Side-chain changes in a minibinder against a bacterial DUF3501 family protein

Target sequence: MKLKRNDLWSLEEYAAERESFRAMILKHKKVRQVALGPHATLYFEDRLTMKYQVQEMLRVERIFEREEIEEELAAYNPLIPDGRNWKATFMIEYGDEDERREALSKMGGIEETLWVQVGNGEKSYAITNEDMERTRDTKAAAVHFTRFELSDTDLESIKNGHEIRFGLDHPSLATTVTLDVKERLSLVADLDL

Starting binder sequence: MKKKDLEEFVKLFKKNFKGILVRIRENNIKNPILAIKYRGKFFMFRLSEKRVERIIKFLEKLQ

Computed backbone of the complex, before any changes:
Amino acid sequence: MKLKRNDLWSLEEYAAERESFRAMILKHKKVRQVALGPHATLYFEDRLTMKYQVQEMLRVERIFEREEIEEELAAYNPLIPDGRNWKATFMIEYGDEDERREALSKMGGIEETLWVQVGNGEKSYAITNEDMERTRDTKAAAVHFTRFELSDTDLESIKNGHEIRFGLDHPSLATTVTLDVKERLSLVADLDL
Amino acid sequence: MKKKDLEEFVKLFKKNFKGILVRIRENNIKNPILAIKYRGKFFMFRLSEKRVERIIKFLEKLQ
């Protein structure tokens, strides 16, 4: 469900709510980060994380005019899942910048190998690169905006309690992970079941 | 903002902030989103020409 102006605190109200809200958001974000091995992570966005982004921007920029508030909402609302999908930022991370550059040079197309699987269903590959036209054959970007579209069959299987798995098929970072109980609960809350 | 300007901002961030992960999302040019991971923290900013210098100053405080 998209955010509306009435879903937001005023600047004065947010000042009073901020510490409590930030504490809750930190806990909420923790179960929405899905590691695909030691070097890749999916950061799943939802209504609540986007509300936090909007409220922080309004605060920092001292935005209180309705038109400017609507501009912020218009920018962040497209990042909120629609009840039939998940939206995530996919990041490839290394502690050393040179090591990351070397690894990325061998990971061309890795974002195209990112998938979700519900139970024994088919893999559904993430939709990526909607904001770019070109991917290099051998080199990957470190950050990708991704979307996982779920079929009616997947939604029914999720409703029936089937496991949810994410994975990468690229030889440089091949992995499969099953959501734990807390992660599953959080991500299923994005869906209209 | 123009696509060329967005590319120059990405280069600027990478040049000035060692280890930064950065990507600009959404090519309905009116309201691009800048996604950043820096010093272990993940941020999203609606990017505009007015906001770029403030974002840089914010990141400098994390150095």
């Amino acid at each position: 469900m998209k955010l509306k102006r009435n879903d937001l605190w005023s600047l004065e109200e947010y000042a009073a709510e901020r510490e409590s809200f930030r504490a809750m958001i930190l806990k909420h974000k923790k179960v929405r980060q899905v590691a695909l091995g030691p070097h890749a992570t999916l950061y799943f966005e939802d209504r609540l994380t986007m509300k936090y982004q909007v409220q922080e921007m309004l605060r920092v920029e001292r935005i209180f005019e309705r038109e400017e508030i609507e501009e912020e909402l218009a920018a962040y609302n497209p990042l909120i899942p629609d009840g039939r999908n998940w939206k995530a930022t996919f990041m490839i991370e290394y502690g050393d910048e040179d090591e990351r550059r070397e690894a990325l040079s061998k990971m061309g197309g890795i974002e195209e190998t990112l998938w979700v699987q519900v139970g024994n269903g088919e893999k559904s590959y993430a939709i990526t690169n909607e904001d770019m036209e070109r991917t290099r054959d051998t080199k990957a970007a470190a950050v990708h905006f991704t979307r996982f579209e779920l079929s009616d069959t997947d939604l029914e299987s999720i409703k029936n309690g089937h496991e949810i798995r994410f994975g990468l098929d690229h030889p440089s970072l091949a992995t499969t992970v099953t959501l734990d109980v807390k992660e599953r609960l959080s991500l299923v809350a994005d869906l209209d079941l | 903002m123009k696509k060329k300007d967005l590319e120059e901002f990405v280069k600027l961030f990478k040049k000035n902030f060692k280890g930064i992960l950065v990507r600009i999302r959404e090519n309905n040019i009116k309201n691009p989103i800048l996604a950043i991971k820096y010093r272990g923290k993940f941020f999203m900013f609606r990017l505009s020409e007015k906001r770029v210098e403030r974002i840089i100053k914010f990141l400098e405080k994390l150095q």

The site on the DUF3501 protein combined a largely hydrophobic strand surface (Tyr43, Thr89, Met91, Val143, Phe145) with helices bearing Met57, Ala75, Tyr76, Leu79 and the acidic Glu61, Glu71 and Glu72. The binder met it mainly through three strands and its second helix. All structures, and each change's effect on binding, were computed rather than measured.

1. The binder bearing asparagine in place of Arg25, phenylalanine in place of Asn31 and lysine in place of Arg46 was predicted to stick better than the starting design. In its loop, Phe31 reached beyond target Ala75 to Glu71 and Ala74. That added packing may have outweighed losing position 25's contact with target Leu79 and position 46's salt bridge to target Glu71. All three changes were carried forward as the running best.

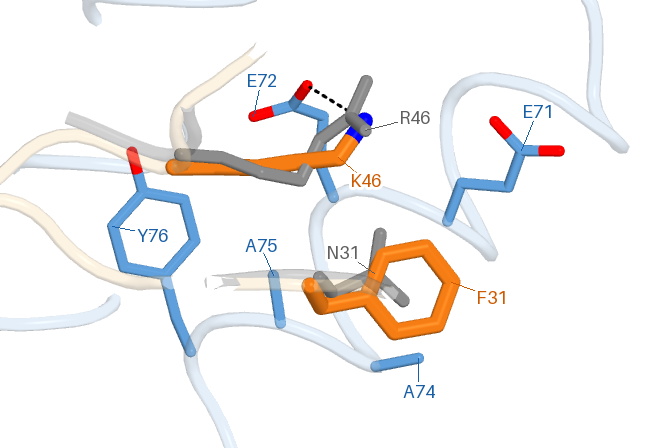
Lysine in place of Arg46 and phenylalanine in place of Asn31 (old side chains gray, new orange), with target Glu71, Glu72, Ala74 and Ala75 in blue. The close-ups each come from a single predicted structure, whose polar contacts are dashed; the text goes by what most predictions agree on, which may be fewer bonds.

2. With isoleucine in place of Leu21, arginine in place of Lys37 and aspartate in place of Phe42, predicted affinity sank far below the running best. Ile21 left target Met91, Arg37 lost the hydrogen bond to target Tyr43, and Asp42 gave up packing against target Tyr43 and Thr89. A carboxylate probably suited this patch poorly.

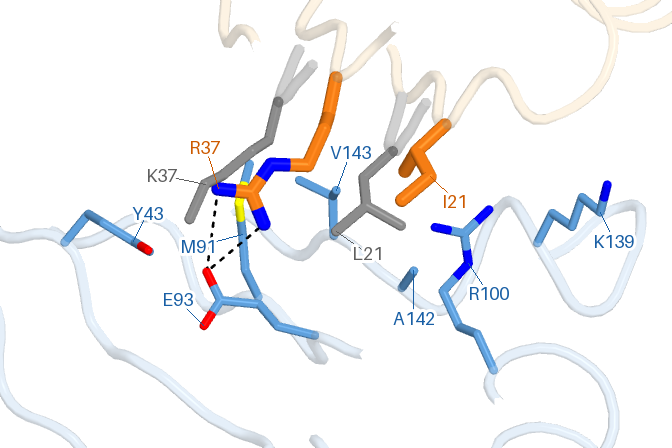
Isoleucine in place of Leu21 and arginine in place of Lys37, near target Tyr43, Met91 and Glu93.

3. Carrying tyrosine in place of Phe42, lysine in place of Met44 and arginine in place of Lys46, the modelled complex appeared less stable than the running best. These third-strand residues gained polar contacts, including a salt bridge from Lys44 to target Glu45. Stripping water from the new polar groups may have cost more than their bonds repaid.

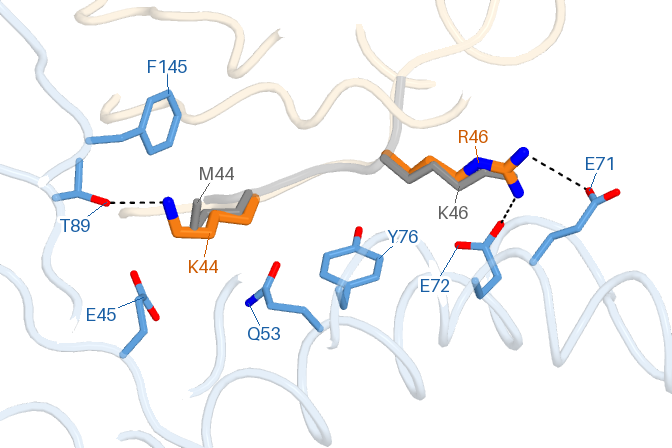
Lysine in place of Met44 and arginine in place of Lys46, near target Glu45, Glu71 and Glu72.

4. With leucine in place of Asn25, asparagine in place of Met44 and phenylalanine in place of Lys46, predicted binding was far weaker than for the running best. The binder could not be placed reliably. Removing the methionine against target Leu79 and the charge facing target Glu72 plausibly contributed.

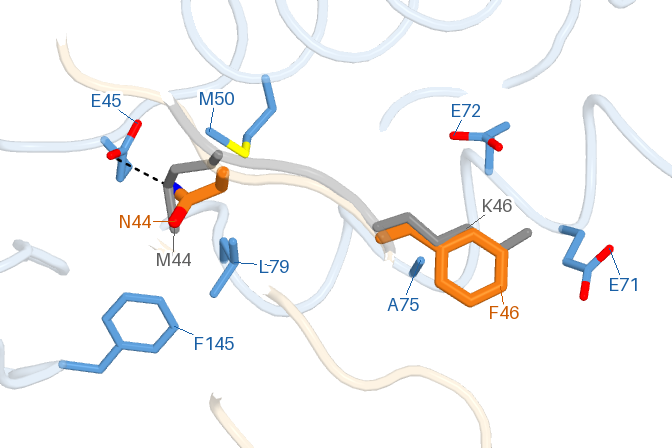
Asparagine in place of Met44 and phenylalanine in place of Lys46, with target Glu45, Glu72 and Leu79.

5. Arginine in place of both Asn25 and Lys46 reduced predicted affinity. These reversions restored contacts with target Leu79 and Glu71, while binder Arg23 lost its hydrogen bond to target His144. Since Phe31 remained, the first design's advantage apparently did not rest on that ring alone.

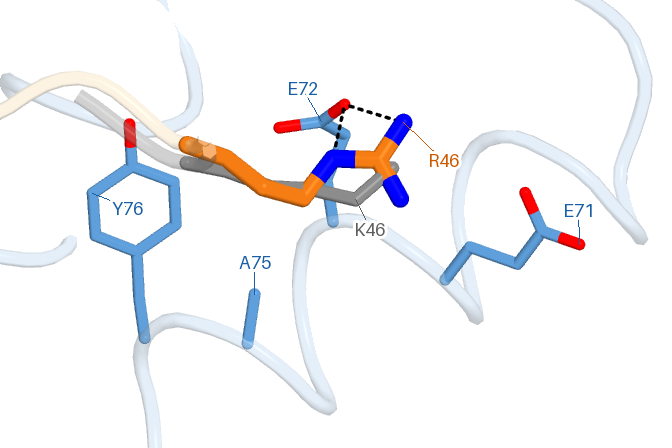
Arginine in place of Lys46, near target Glu71, Glu72 and Tyr76.

6. The binder bearing tyrosine in place of Phe31 and arginine in place of Lys46 was predicted to stick worse than the running best. Tyr31 kept the same partners and Arg46 paired with target Glu71, but binder Arg51 lost its salt bridge to target Glu61 and binder Phe42 left target Tyr43. These losses elsewhere may have outweighed the local gain.

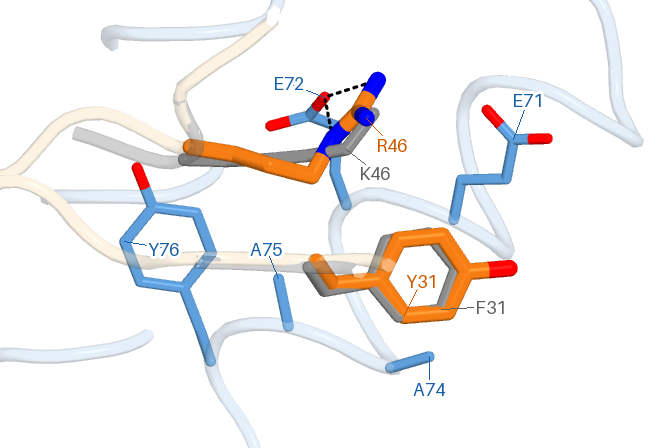
Arginine in place of Lys46 and tyrosine in place of Phe31, near target Glu71, Glu72 and Ala75.

7. With phenylalanine in place of Leu21 and tyrosine in place of Arg23, predicted affinity fell far below the running best, and no trustworthy arrangement emerged. On the first strand, Leu21 had rested on target Met91 and Arg23 had paired with target Asp131. The rings may have crowded this surface, and tyrosine could not supply the charge.

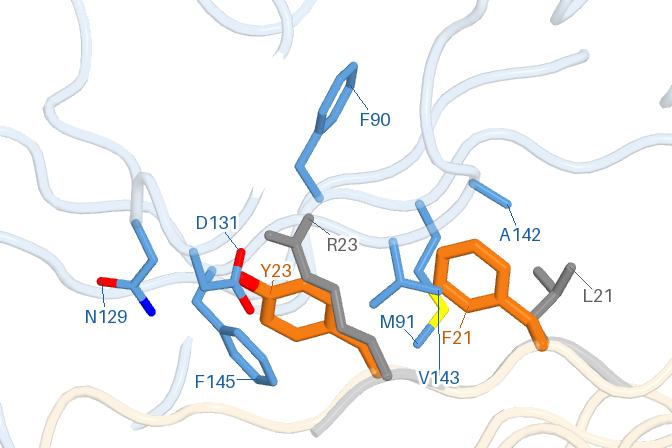
Tyrosine in place of Arg23 and phenylalanine in place of Leu21, laid onto the earlier pose beside target Met91, Asp131 and Phe145.

8. Carrying glycine in place of Arg23, histidine in place of Phe31 and tyrosine in place of Lys46, the modelled complex appeared less stable than the running best. Gly23 and Tyr46 forfeited salt bridges to target Asp131 and Glu72, respectively, and His31 no longer reached target Glu71. New contacts from the binder's first helix to target Met132 and Glu133 apparently did not compensate.

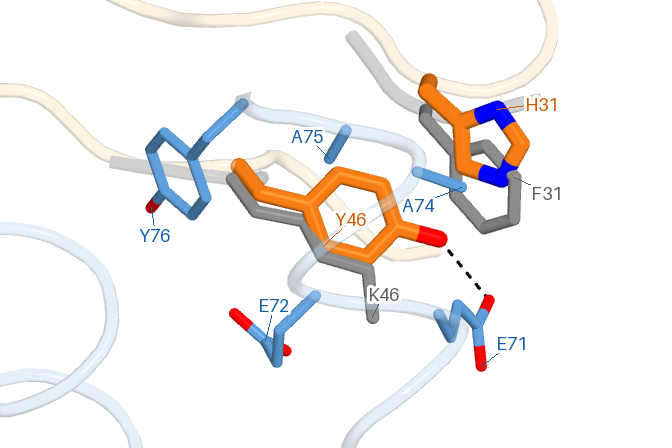
Tyrosine in place of Lys46 and histidine in place of Phe31, near target Glu71, Glu72 and Ala75.

9. With glutamate in place of Lys4 and methionine in place of Glu26, predicted binding was stronger than for the running best. Position 4, in the first helix, made no lasting target contact either way. Loop residue Glu26 had sat near target Asp131, whereas Met26 merely brushed target Asp131 and Glu133. Relief of charge repulsion was the likely benefit, though neither change was tested alone. Both joined the running best.

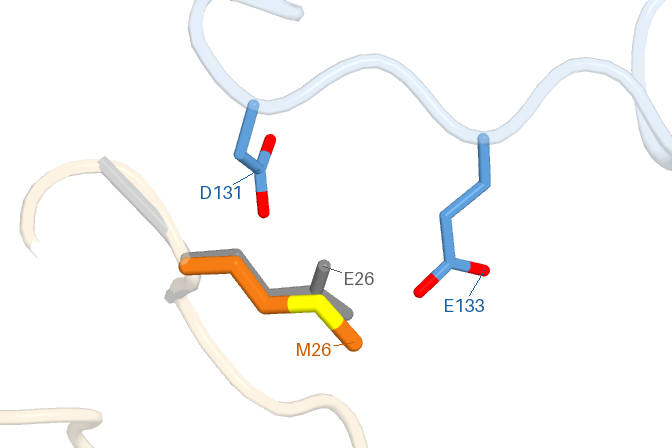
Methionine in place of Glu26, near target Asp131 and Glu133.

10. Methionine in place of Leu6 and glutamine in place of Arg51 greatly reduced predicted affinity, leaving the binder's placement uncertain. Leu6 had made no stable target contact, but Arg51, on the second helix, had lain against target Met57 and bridged target Glu61 and Glu72. Losing its charge was the likelier cause.

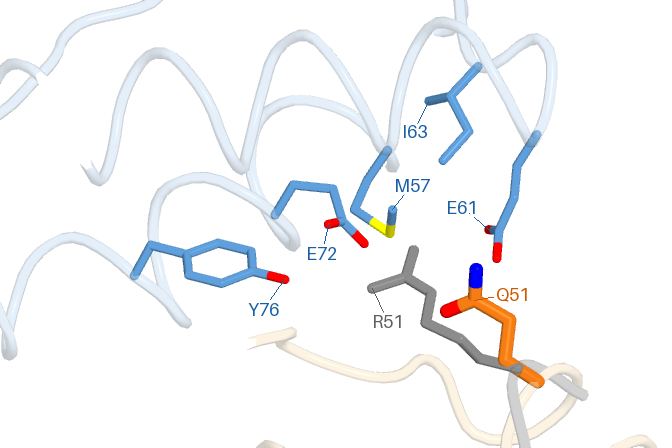
Glutamine in place of Arg51, laid onto the earlier pose beside target Met57, Glu61 and Glu72.

11. The binder bearing lysine in place of Glu7, tyrosine in place of Phe42 and tryptophan in place of Met44 was predicted to stick worse than the running best. Position 7 stayed off the interface. Trp44 hydrogen-bonded to target Glu45 and reached target Met50, but Tyr42 left target Thr89 and Met91, suggesting that the enlarged neighbours competed for room.

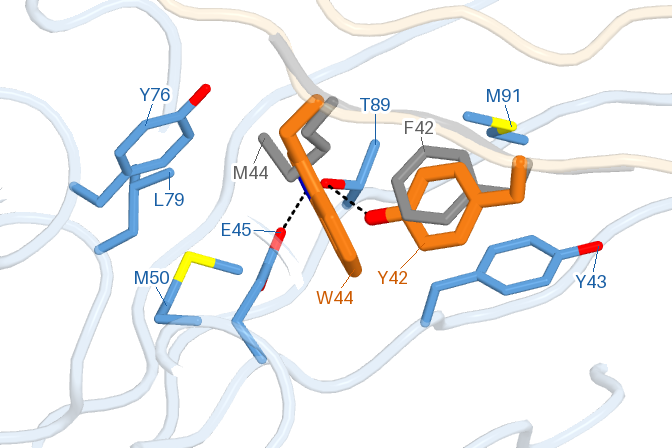
Tryptophan in place of Met44 and tyrosine in place of Phe42, near target Tyr43, Glu45 and Met50.

12. With tyrosine in place of Phe42, tryptophan in place of Met44 and threonine in place of Ser48, predicted affinity dropped below the running best. Loop residue Thr48 only grazed target Glu61. Tyr42 lost target Tyr43, and Trp44 traded target Leu79 for other partners, perhaps unsettling the third strand, where Phe45 also left target Met57.

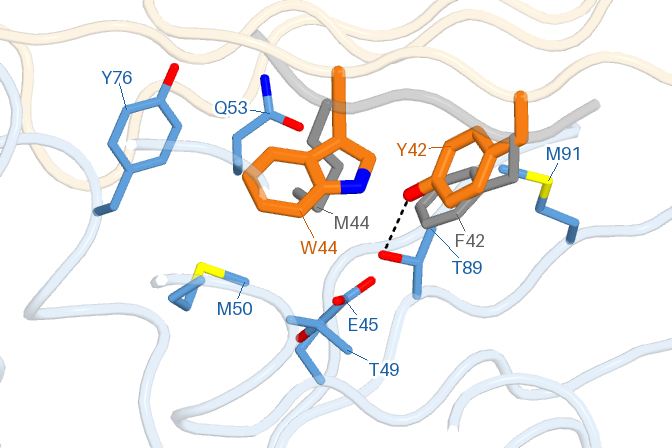
Tryptophan in place of Met44 and tyrosine in place of Phe42, near target Met50, Tyr76 and Thr89.

13. Carrying tyrosine in place of Phe42 and glutamine in place of Arg51, the modelled complex appeared far less stable than the running best. Tyr42 hydrogen-bonded to target Glu45 and Thr89, but position 51's salt bridges vanished and binder Arg54 let go of target Val60 and Glu61. This again pointed to Arg51 as the helix's anchor.

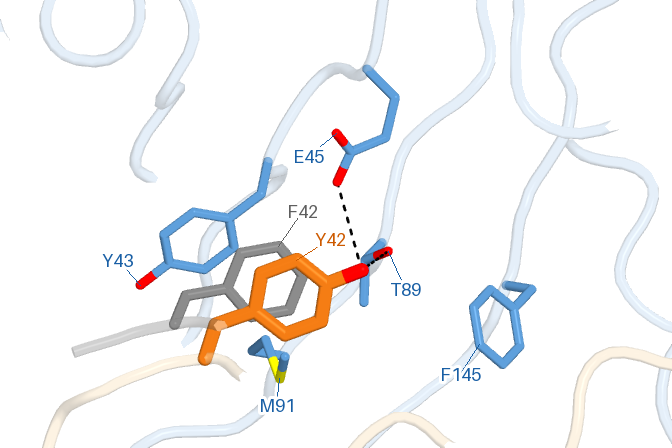
Tyrosine in place of Phe42, near target Glu45, Thr89 and Met91.

14. With tyrosine in place of Phe42 and tryptophan in place of Met44, predicted binding was weaker than for the running best. Tyr42 kept its packing and added hydrogen bonds, while Trp44 shifted from target Glu45 and Leu79 toward Met50 and Tyr76. The pair was thus unfavorable without any third change, possibly through its bulk.

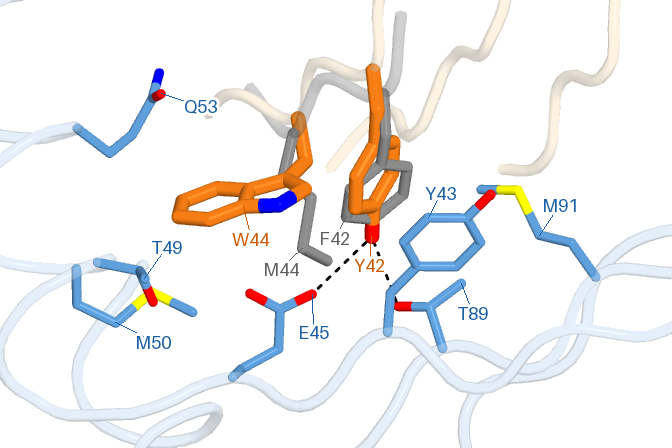
Tryptophan in place of Met44 and tyrosine in place of Phe42, near target Glu45, Met50 and Thr89.

15. Lysine in place of Glu7, valine in place of Ile24 and tryptophan in place of Met44 reduced predicted affinity. Lys7 found no steady partner, and first-strand Val24 lost a glancing contact with target Asp131. Trp44 kept methionine's partners and added target Met50 and Tyr76, so the contacts did not explain the decline.

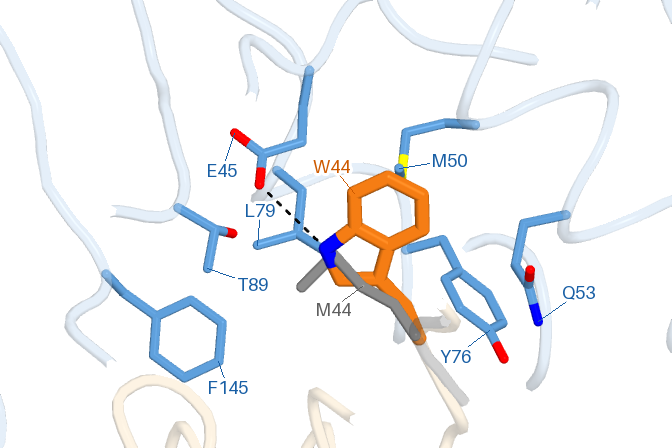
Tryptophan in place of Met44, near target Glu45, Met50, Tyr76 and Leu79.

16. The binder bearing lysine in place of Glu7, tyrosine in place of Phe42 and alanine in place of Val52 was predicted to stick worse than the running best. Lys7 reached target Met132, and Tyr42 again bonded to target Glu45 and Thr89, gains that left the result unexplained. Ala52, off the interface in the second helix, may have loosened the binder's own packing.

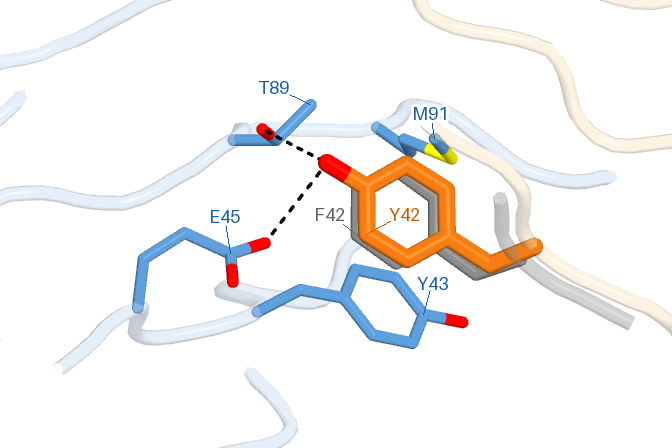
Tyrosine in place of Phe42, near target Tyr43, Glu45 and Thr89.

17. With glutamine in place of Arg23 and serine in place of Asn27, predicted affinity stayed about level with the running best. Gln23 lost the salt bridge to target Asp131 but added hydrogen bonds to the target backbone at Met132 and Glu133, perhaps an even trade. Loop residue Ser27 rested against target Glu130. Neither change was kept.

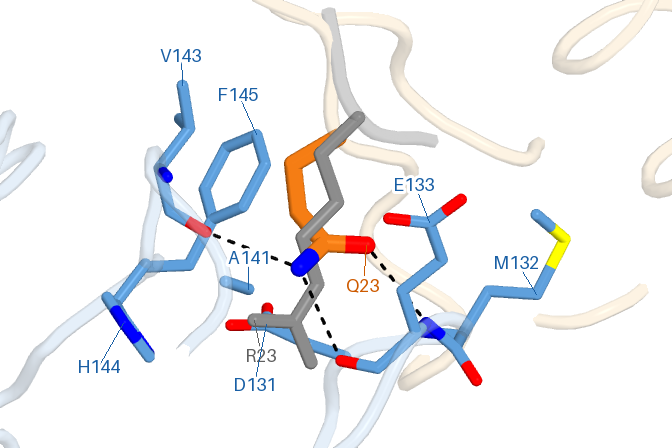
Glutamine in place of Arg23, near target Asp131, Met132, Glu133 and Val143.

18. Carrying histidine in place of both Phe31 and Phe45, the modelled complex appeared less stable than the running best. His31 lost target Glu71, while His45 still touched target Met57. The smaller, more polar rings probably covered these helical surfaces less well.

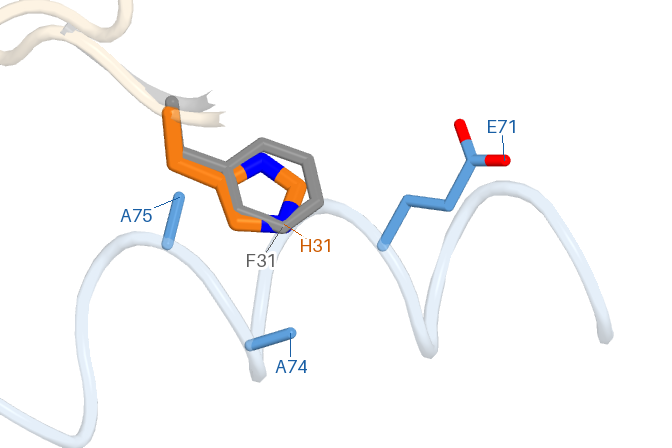
Histidine in place of Phe31, near target Glu71, Ala74 and Ala75.

Design 9, combining Glu4, Asn25, Met26, Phe31 and Lys46, was the best overall in predicted binding: MKKEDLEEFVKLFKKNFKGILVRINMNNIKFPILAIKYRGKFFMFKLSEKRVERIIKFLEKLQ

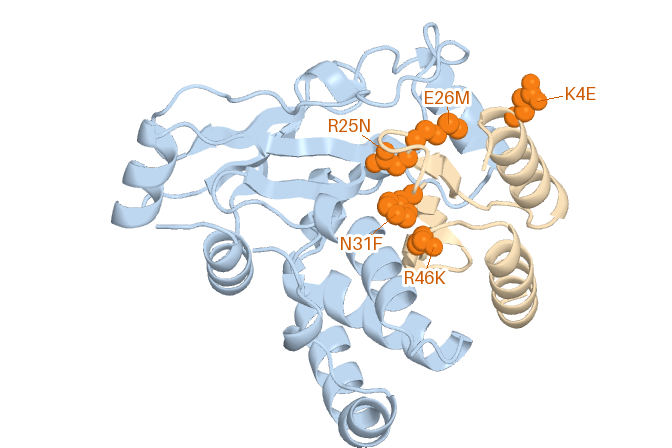
The final complex, with the target pale blue, the binder pale orange and side chains that differ from the start as orange spheres.

Against this target, the predictions favored a hydrophobic binder face: Leu21 and Phe42 on target Met91, Ile33 and Met44 on target Leu79, Ala35 on target Phe145, Phe45 on target Met57, and Phe31 over target Ala74 and Ala75. Around it they favored positive side chains, most clearly Arg51 between target Glu61 and Glu72, accompanied by Lys37, Lys46 and Arg54 at target Glu93, Glu72 and Glu61, respectively. Binder position 23 suited a long polar residue, arginine or glutamine, that could bond to the target backbone.

The predictions argued against an acidic residue near target Asp131, against neutralizing binder position 51, and against bulkier or more polar residues at binder positions 42 and 44, even when these added contacts. Because changes always came in groups, each single-position preference remained an inference.